The target is the large ribosomal subunit protein bL12 C-terminal domain-containing protein from Salmonidae.

Target sequence, possibly a single domain: MENAVEEEMAPVKKEKTHFTVKLTELKAAEKVKLIKEVKNCIQGLNLVQAKKLVESLPQEIRANVSKEEAEKLKAALETAGGTVVLE

Starting antibody Fv, numbered sequentially along each chain: VH: QVQLQESGPGLVKPSETLSLTCTVSGGSINTSNNLWGWIRQPPGKGLEWIGSIFGPELADYNPSLKSRVTISVDTSKNQFSLKMNSMTAADTAVYYCARGDFKDASDEHAFDDLNLEYWGQGTLVTVSS VL: QSALTQPPSVSGAPGQRVAISCTGSSANIGDDLGVHWYQQLPRTAPKLLIYGNKYRASGVPDRFSGSQSGTSASLVITGLQPEDEADYFCQSFDEDLDLLVFGTGTKVTVL

The two are predicted to dock like this:
């Protein structure tokens, strides 16, 4: 009778692989800098649309992006005076 | 009522630096909703955008002039300024300061931002030895 | 620097209609930002005439009108008057350059 006890593999912990980048607040003194950066972060966004977005926070900037991309966006937006949440 | 007034020398020698100041009255330059710009017009020719500052911090320059132009803001004096290095006869022009607005857009006027409603009177700058 | 293209001159008799074209690209006129028009009388600063493609600035007579389509805009003067003799410039924002850009200018002559 073969009764080999196989060692169970521990479950691999699942890490979140994709994020939504959400801009929640701005530093008022840096508003123009943030407007320009938001325009760079959203393809096809013009200057007026970026201004309206920054004036109506909180807003989703990008959805379903990799961790690497999310951290790059967060860094750029925070350098421009935004407060960013990755969800 | 917002008014803009240019001041500075009317005559500059070749190779010297032009320094112009725009004094703003009837409103504050320290708002983040405005573009503050310099335009020039050679005699008998068209308008050339030199560059601007968006709010107090970010300048954008005409690429053909970028290497020798600096625009700055002094919010305590409610002024913004133009410096242009290495002046030549080709730089002889009337120089204007102007304000462009990021007006709060209404649903009715979605495309009315960045018009130049406020201009200075202009100042002639001649580059001559 | 890119400029918006305008005819160098147009002319008309008093009471006639003239039209001034302003041609650009997808980075300026075609980017959904407005086209603005300025009237410059001799030896004066430019004055805002039309903003947001079609809206008249305060005090501008209704014989001035503007429109935009694709990468082009147009200023139309109907009922041409002697005081309309001036230089006219269109202006837009260029999203590639992050700069305001002017048209090359059009001299309107009243015959």
């Amino acid at each position: 009778m073969e009764n080999a006890v196989e060692e169970e593999m521990a479950p691999v912990k699942k890490e979140k692989t994709h994020f939504t980048v959400k801009l929640t607040e701005l530093k008022a003194a840096e508003k123009v800098k943030l407007i320009k950066e938001v325009k760079n972060c959203i393809q096809g966004l013009n200057l007026v649309q970026a201004k309206k977005l920054v004036e109506s926070l909180p807003q989703e900037i990008r959805a379903n992006v990799s961790k690497e991309e999310a951290e790059k966006l967060k860094a750029a937006l925070e350098t421009a005076g935004g407060t960013v949440v990755l969800e | 009522q917002v008014q803009l007034q240019e001041s500075g020398p009317g005559l500059v020698k070749p190779s010297e630096t032009l320094s112009l100041t725009c004094t703003v009255s009837g409103g504050s330059i320290n708002t983040s909703n405005n573009l503050w710009g310099w335009i020039r017009q050679p005699p008998g020719k068209g308008l050339e955008w030199i560059g601007s500052i968006f709010g107090p911090e970010l300048a954008d320059y005409n690429p053909s002039l970028k290497s020798r132009v600096t625009i700055s803001v002094d919010t305590s004096k409610n002024q913004f300024s133009l410096k242009m290095n290495s002046m030549t006869a080709a730089d002889t022009a009337v120089y204007y300061c102007a304000r462009g607005d990021f007006k709060d857009a209404s649903d009715e006027h979605a495309f009315d931002d960045l018009n130049l409603e406020y201009w200075g009177q202009g100042t002639l700058v001649t580059v001559s030895s | 620097q890119s400029a918006l293209t305008q005819p160098p001159s147009v002319s008309g008799a008093p009471g006639q209609r003239v039209a001034i074209s302003c041609t650009g690209s997808s980075a300026n006129i075609g980017d959904d930002l407005g086209v603005h028009w300025y009237q410059q009388l001799p030896r004066t600063a430019p004055k805002l005439l039309i903003y947001g493609n079609k809206y008249r600035a305060s005090g501008v007579p209704d014989r001035f009108s503007g429109s935009q389509s694709g990468t082009s805009a147009s200023l139309v003067i109907t009922g041409l008057q002697p005081e309309d003799e001036a230089d006219y410039f269109c202006q837009s924002f260029d999203e590639d350059l992050d700069l305001l850009v002017f048209g090359t200018g059009t001299k309107v002559t009243v015959l």

All structures and outcomes here are computed predictions, and none has been measured in the laboratory.

## Trial 1: Heavy 58 and 113

Heavy L58D puts a carboxylate in place of a CDR-H2 leucine that rests against target Lys36. Heavy D113L makes the reverse exchange in CDR-H3, where the aspartate has no lasting target contact. The calculation is indifferent to the pair, so the starting design remains the baseline.

In a shifted pose, heavy Asp58 forms a salt bridge with target Lys39, and heavy Leu113 lies against target Leu47 and Lys51. These gains may simply offset the packing lost by heavy residues 58 and 102.

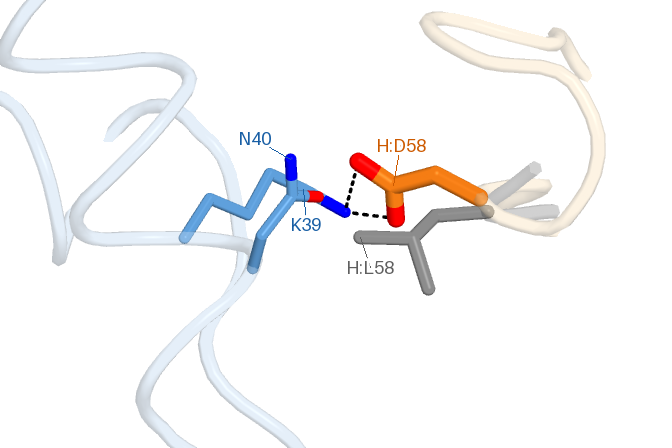
Heavy L58D near target Lys39 and Asn40, with the old side chain in gray superimposed on the new pose, the new side chain in orange and target residues in blue. Each close-up shows one of several predicted models, with close polar atoms joined by dashes; some don't hold up in repeat predictions, and the text doesn't count them.

## Trial 2: Heavy 103 and light 95

Heavy K103Q and light E95Q each exchange a charge for a neutral amide. Heavy Lys103 only grazes target Lys51, while light Glu95 sits against target Asn46. The variant is neither favored nor disfavored, and the baseline stands.

Heavy Gln103 still grazes the same lysine, and light Gln95 adds a hydrogen bond to target Asn46. Such a bond may be worth little when water can serve both partners equally well.

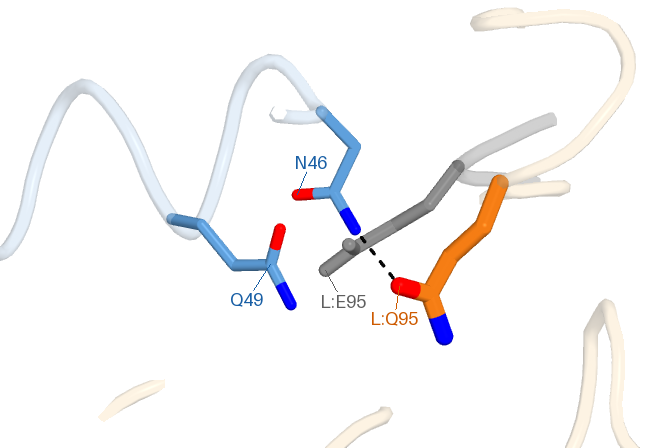
Light E95Q beside target Asn46 and Gln49, with the old binder superimposed on the new pose.

## Trial 3: Heavy 114 and light 33

Heavy L114K places a charge where leucine brushes target Leu47. Light L33I changes the branching of a residue with no persistent target contact. The calculation disfavors the combination, and it is dropped.

The variant has no reliably predicted pose, so its contacts cannot be read. An added lysine could be unwelcome near a nonpolar patch on a lysine-rich surface, but the light replacement may also contribute.

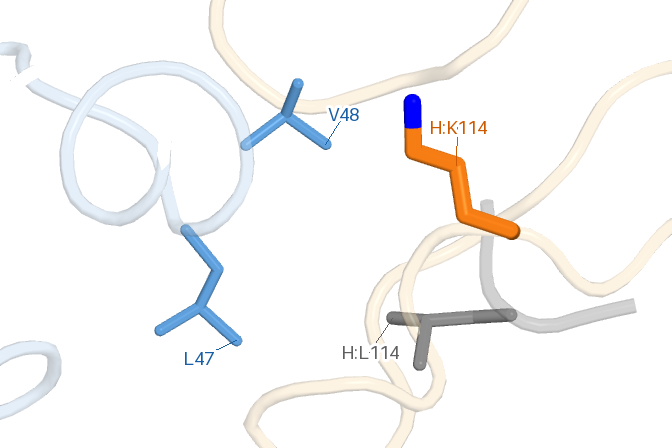
Heavy L114K with target Leu47 and Val48.

## Trial 4: Heavy 110 and light 95

Heavy A110E adds an acid at a CDR-H3 position that makes no regular contact with the target. Light E95Q again replaces the glutamate lying against target Asn46. This pair is favored by the calculation, and both replacements enter the baseline.

The pose moves, bringing heavy Phe54 onto target Ile35 and heavy Phe102 onto target Val48. Light Gln95 only skims target Asn46 and Gln49, and heavy Glu110 finds no steady partner. Since light E95Q brought no gain in trial 2, long-range attraction between the new acid and the target's lysines is a plausible explanation, although neither replacement is tested alone.

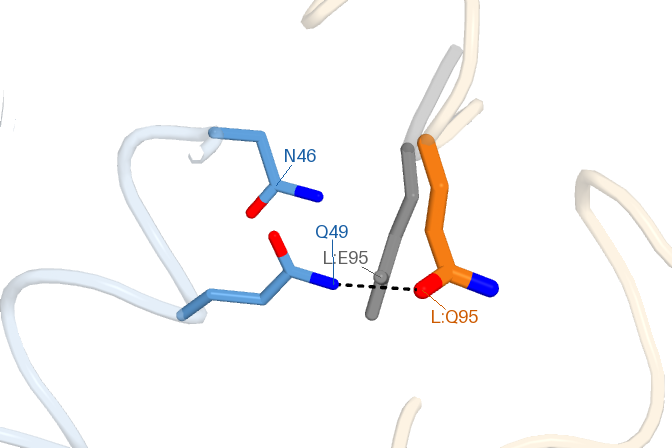
Light E95Q near target Asn46 and Gln49, with the old binder overlaid on the new pose.

## Trial 5: Heavy 58 and light 98

Heavy L58R puts a positive charge where leucine meets target Lys36. Light D98E lengthens a CDR-L3 acid that forms a salt bridge with target Lys39 and a hydrogen bond to the backbone of target Leu47. The result is disfavored, and neither replacement is kept.

No dependable pose emerges. Arginine may be repelled by the nearby lysines, and the extra methylene of glutamate may displace a well-positioned carboxylate.

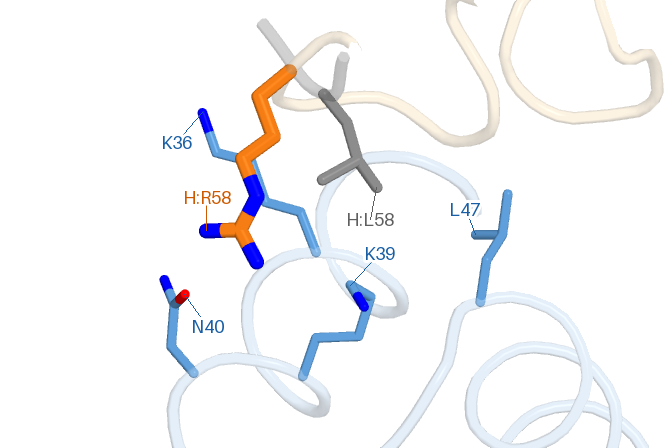
Heavy L58R, superimposed on the baseline pose, with target Lys36, Lys39, Asn40 and Leu47.

## Trial 6: Heavy 58 and 113

Heavy L58F enlarges the side chain next to target Lys36, while heavy D113G removes one in faint contact with target Val48. The calculation strongly disfavors this variant, leaving the baseline unchanged.

The pose is too uncertain to interpret. Glycine could loosen CDR-H3 by allowing more backbone conformations, but this trial alone cannot separate its effect from that of the ring.

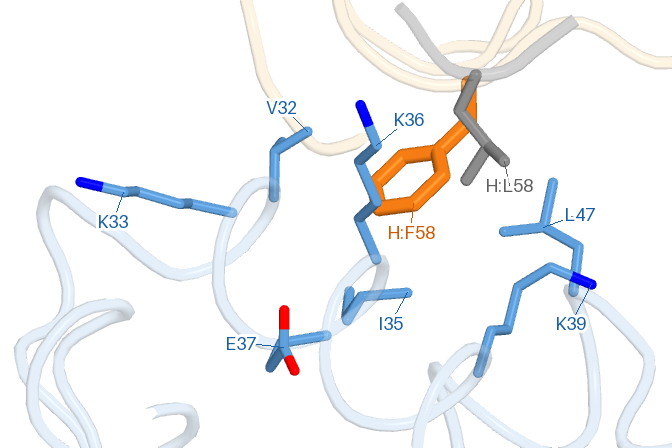
Heavy L58F, placed on the baseline pose, among target residues including Ile35, Lys36, Lys39 and Leu47.

## Trial 7: Heavy 32 and 113

Heavy S32A removes the hydroxyl from a CDR-H1 serine that leans on target Lys31. Heavy D113W introduces a bulky indole where aspartate just reaches target Val48. The pair is disfavored by the calculation and set aside.

Again the binder cannot be placed with confidence. Heavy position 113 accepted leucine in trial 1, so loss of charge seems an insufficient explanation. Tryptophan may be too large, or the serine hydroxyl may matter.

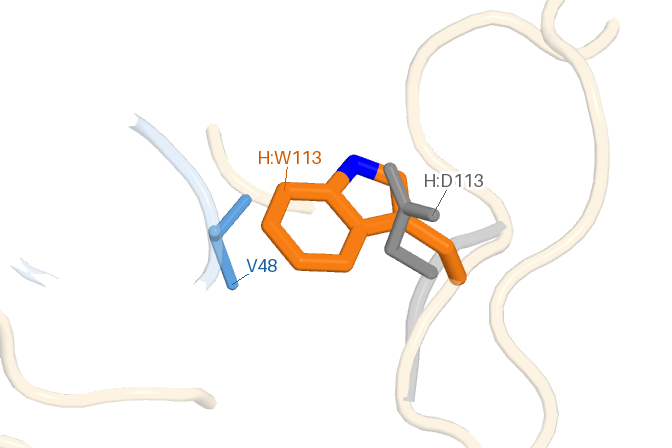
Heavy D113W near target Val48, overlaid on the baseline pose.

## Trial 8: Heavy 102 and light 32

Heavy F102N substitutes a small amide for a CDR-H3 ring that covers target Leu47, Val48 and Lys51. Light D32N neutralizes an acid with no stable target partner. The calculation disfavors the pair by a wide margin, and the baseline is retained.

There is no trustworthy pose to inspect. Loss of the ring is the likelier cause, because asparagine cannot bury as much nonpolar surface, though the light replacement is not excluded.

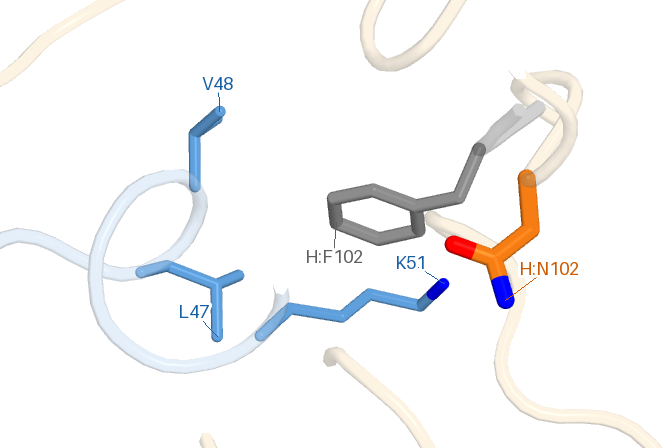
Heavy F102N, superimposed on the baseline pose, with target Leu47, Val48 and Lys51.

## Trial 9: Heavy 35 and 58

Heavy L35M alters a residue at the fringe of target Leu47, and heavy L58S shrinks the one against target Lys36. The calculation shows no clear preference, so neither is carried forward.

The binder shifts, heavy Met35 makes no lasting contact, and heavy Ser58 forms a backbone hydrogen bond with target Lys36. Heavy Asp60 and Asp104 gain salt bridges with target Lys36 and Lys31, respectively, while heavy Ser32, Phe54 and Phe102 lose some packing. The polar gains appear to balance those losses.

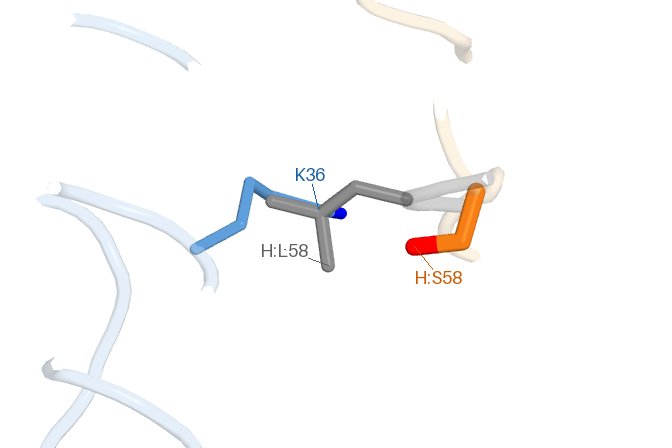
Heavy L58S beside target Lys36, with the old binder overlaid on the new pose.

## Trial 10: Heavy 32 and 58

Heavy S32T adds a methyl group to the residue touching target Lys31, and heavy L58F again replaces the leucine beside target Lys36. The outcome is essentially neutral, and the baseline stays.

Heavy Thr32 keeps its contact, while heavy Phe58 spreads across target Lys36, Lys39 and Leu47. That the ring is tolerated here suggests that heavy D113G was the main liability in trial 6.

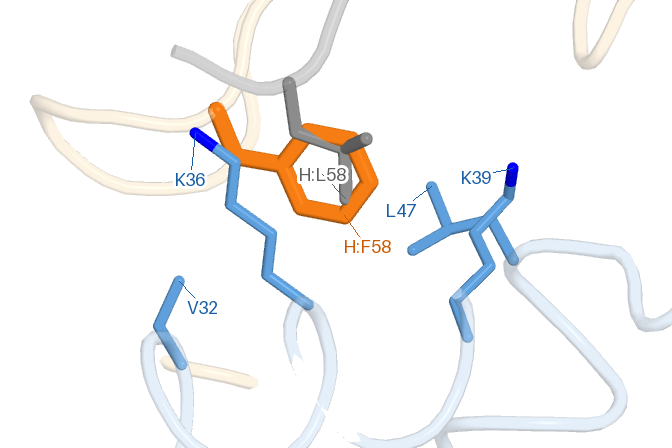
Heavy L58F with target Val32, Lys36, Lys39 and Leu47.

## Trial 11: Heavy 54 and light 93

Heavy F54Y and light F93Y each add a hydroxyl to an aromatic ring. Heavy Phe54 contacts target Val32, Ile35 and Leu47, and light Phe93 contacts target Asn46 and Val48. The calculation favors the two tyrosines, which join the baseline.

Light Tyr93 retains its packing and forms hydrogen bonds with target Asn46 and the backbone of target Leu47. As the pose adjusts, heavy Tyr54 rests on target Leu47, heavy Lys103 gains a backbone hydrogen bond to target Lys51, and heavy Asp104 pairs with target Lys31. Adding hydrogen bonds without giving up a ring probably helps, although the credit cannot be divided between the replacements.

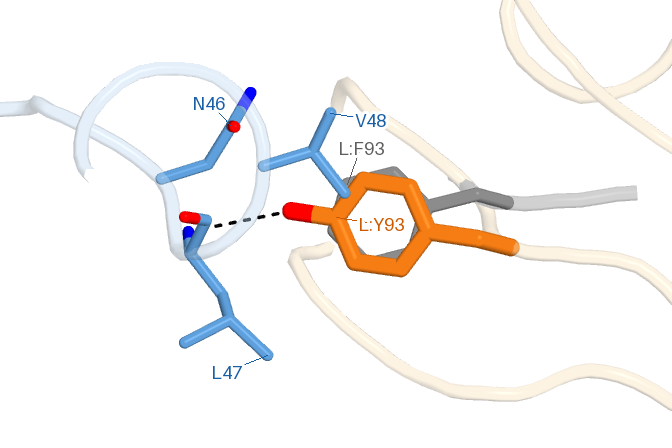
Light F93Y with target Asn46, Leu47 and Val48.

## Trial 12: Heavy 102 and 103

Heavy F102W enlarges the ring now nestled among target Val32, Ile35, Leu47 and Lys51. Heavy K103L replaces its neighbor, which has a backbone hydrogen bond to target Lys51. Disfavored by the calculation, the pair is discarded.

Heavy Trp102 keeps the three aliphatic partners and forms a backbone hydrogen bond with target Lys51, while heavy Leu103 lies along target Lys31 and Lys51. Heavy Asp104 loses its salt bridge to target Lys31, but heavy Asp60 gains one to target Lys39. These mixed changes do not clearly explain the outcome.

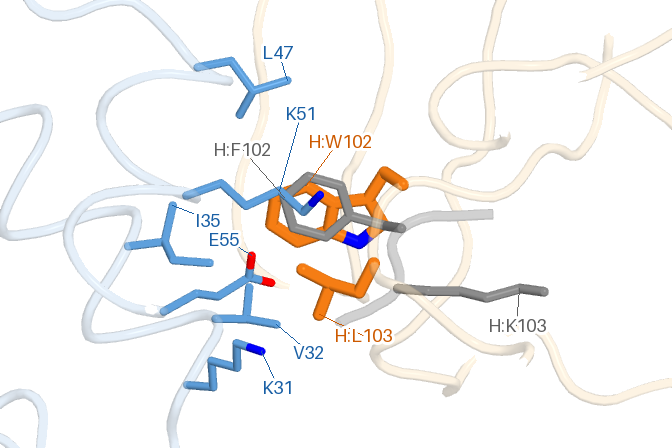
Heavy F102W and K103L with target Lys31, Val32, Ile35, Leu47, Lys51 and Glu55.

## Trial 13: Heavy 54 and 105

Heavy Y54F takes the hydroxyl back off the ring touching target Leu47. Heavy A105E introduces an acid where alanine makes a backbone hydrogen bond with target Glu55. This variant is heavily disfavored, and the baseline holds.

In the altered pose, heavy Phe54 moves to target Lys36 and heavy Glu105 has no steady contact. Heavy Glu57 and Lys103 also lose their backbone hydrogen bonds to the target. Repulsion from target Glu55 may dislodge CDR-H3, but the missing hydroxyl could share the blame.

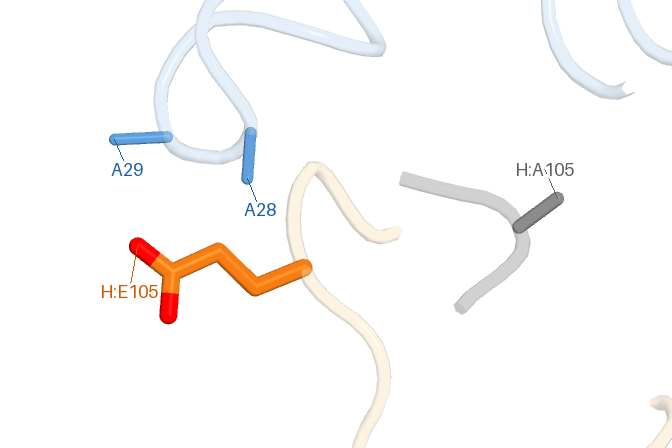
Heavy A105E with target Ala28 and Ala29, the old binder being superimposed on the new pose.

## Trial 14: Heavy 56 and 111

Heavy P56G frees the CDR-H2 backbone, and heavy F111D turns a CDR-H3 ring into an acid. Neither original residue is in sustained contact with the target. The calculation favors the variant, which becomes the baseline.

The new residues make no steady contact either, but heavy Glu57 now lies against target Val32, and heavy Asp60 forms a salt bridge with target Lys39. The benefit is presumably indirect, arising from a relaxed loop, a more negative binder, or both.

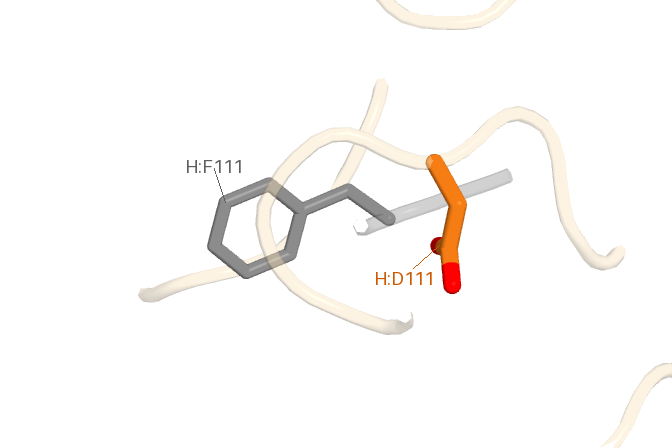
Heavy F111D, with no target residue near enough to be shown.

## Trial 15: Heavy 60 and 109

Heavy D60I exchanges the acid paired with target Lys39 for a branched hydrocarbon. Heavy H109P restricts the backbone at a position without a regular target contact. Together they are favored by the calculation, and both are kept.

Heavy Ile60 settles against target Leu47, and heavy Tyr54 gains contacts with target Val32, Ile35 and Lys51. Heavy Phe102 leaves target Ile35, and heavy Asp113 loses a salt bridge with target Lys51. Better nonpolar burial may outweigh the lost ion pairs, and proline may also steady CDR-H3.

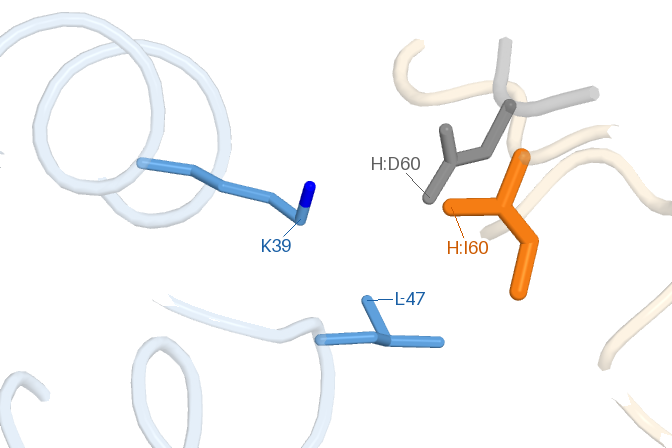
Heavy D60I with target Lys39 and Leu47.

## What the predictions favor

The design from trial 15 is the best overall, and its predicted interface is confident and strongly favored over that of the start. It carries heavy F54Y, P56G, D60I, H109P, A110E and F111D, together with light F93Y and E95Q.

Final sequence: VH: QVQLQESGPGLVKPSETLSLTCTVSGGSINTSNNLWGWIRQPPGKGLEWIGSIYGGELAIYNPSLKSRVTISVDTSKNQFSLKMNSMTAADTAVYYCARGDFKDASDEPEDDDLNLEYWGQGTLVTVSS VL: QSALTQPPSVSGAPGQRVAISCTGSSANIGDDLGVHWYQQLPRTAPKLLIYGNKYRASGVPDRFSGSQSGTSASLVITGLQPEDEADYFCQSYDQDLDLLVFGTGTKVTVL

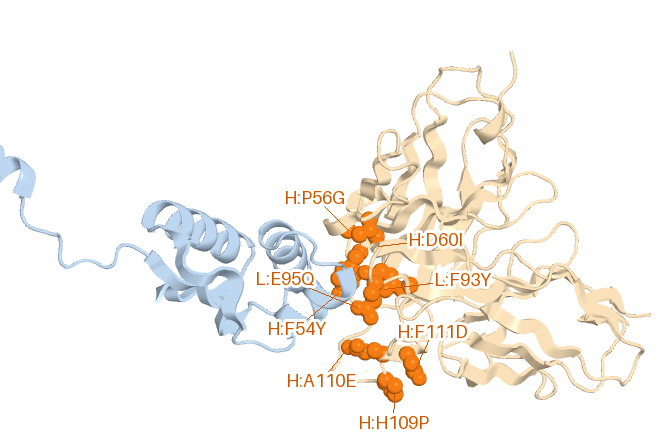
The whole final complex, with the target in pale blue, the binder in pale orange and side chains that differ from the start as orange spheres.

The predictions favor a binder that covers the nonpolar patch of target Val32, Ile35, Leu47 and Val48. Aromatic rings at heavy 54 and 102 do this alongside aliphatic side chains at heavy 35, 58 and 60 and light 33, although heavy 58 tolerates several kinds of residue. Beside the patch, light Tyr93 and Asp98 form hydrogen bonds to the backbone of target Leu47, and light Tyr93 and Gln95 engage target Asn46.

Acids suit the surrounding lysines: heavy Asp104, heavy Glu110 and light Asp98 pair with target Lys31, Lys52 and Lys39, respectively. Glycine at heavy 56, proline at heavy 109 and aspartate at heavy 111 may help indirectly.

Because the replacements come in pairs, the cautions are inferences. The predictions argue against positive charge at heavy 58 or 114, asparagine or tryptophan at heavy 102, glycine or tryptophan at heavy 113, a longer acid at light 98, and an acid at heavy 105, next to target Glu55.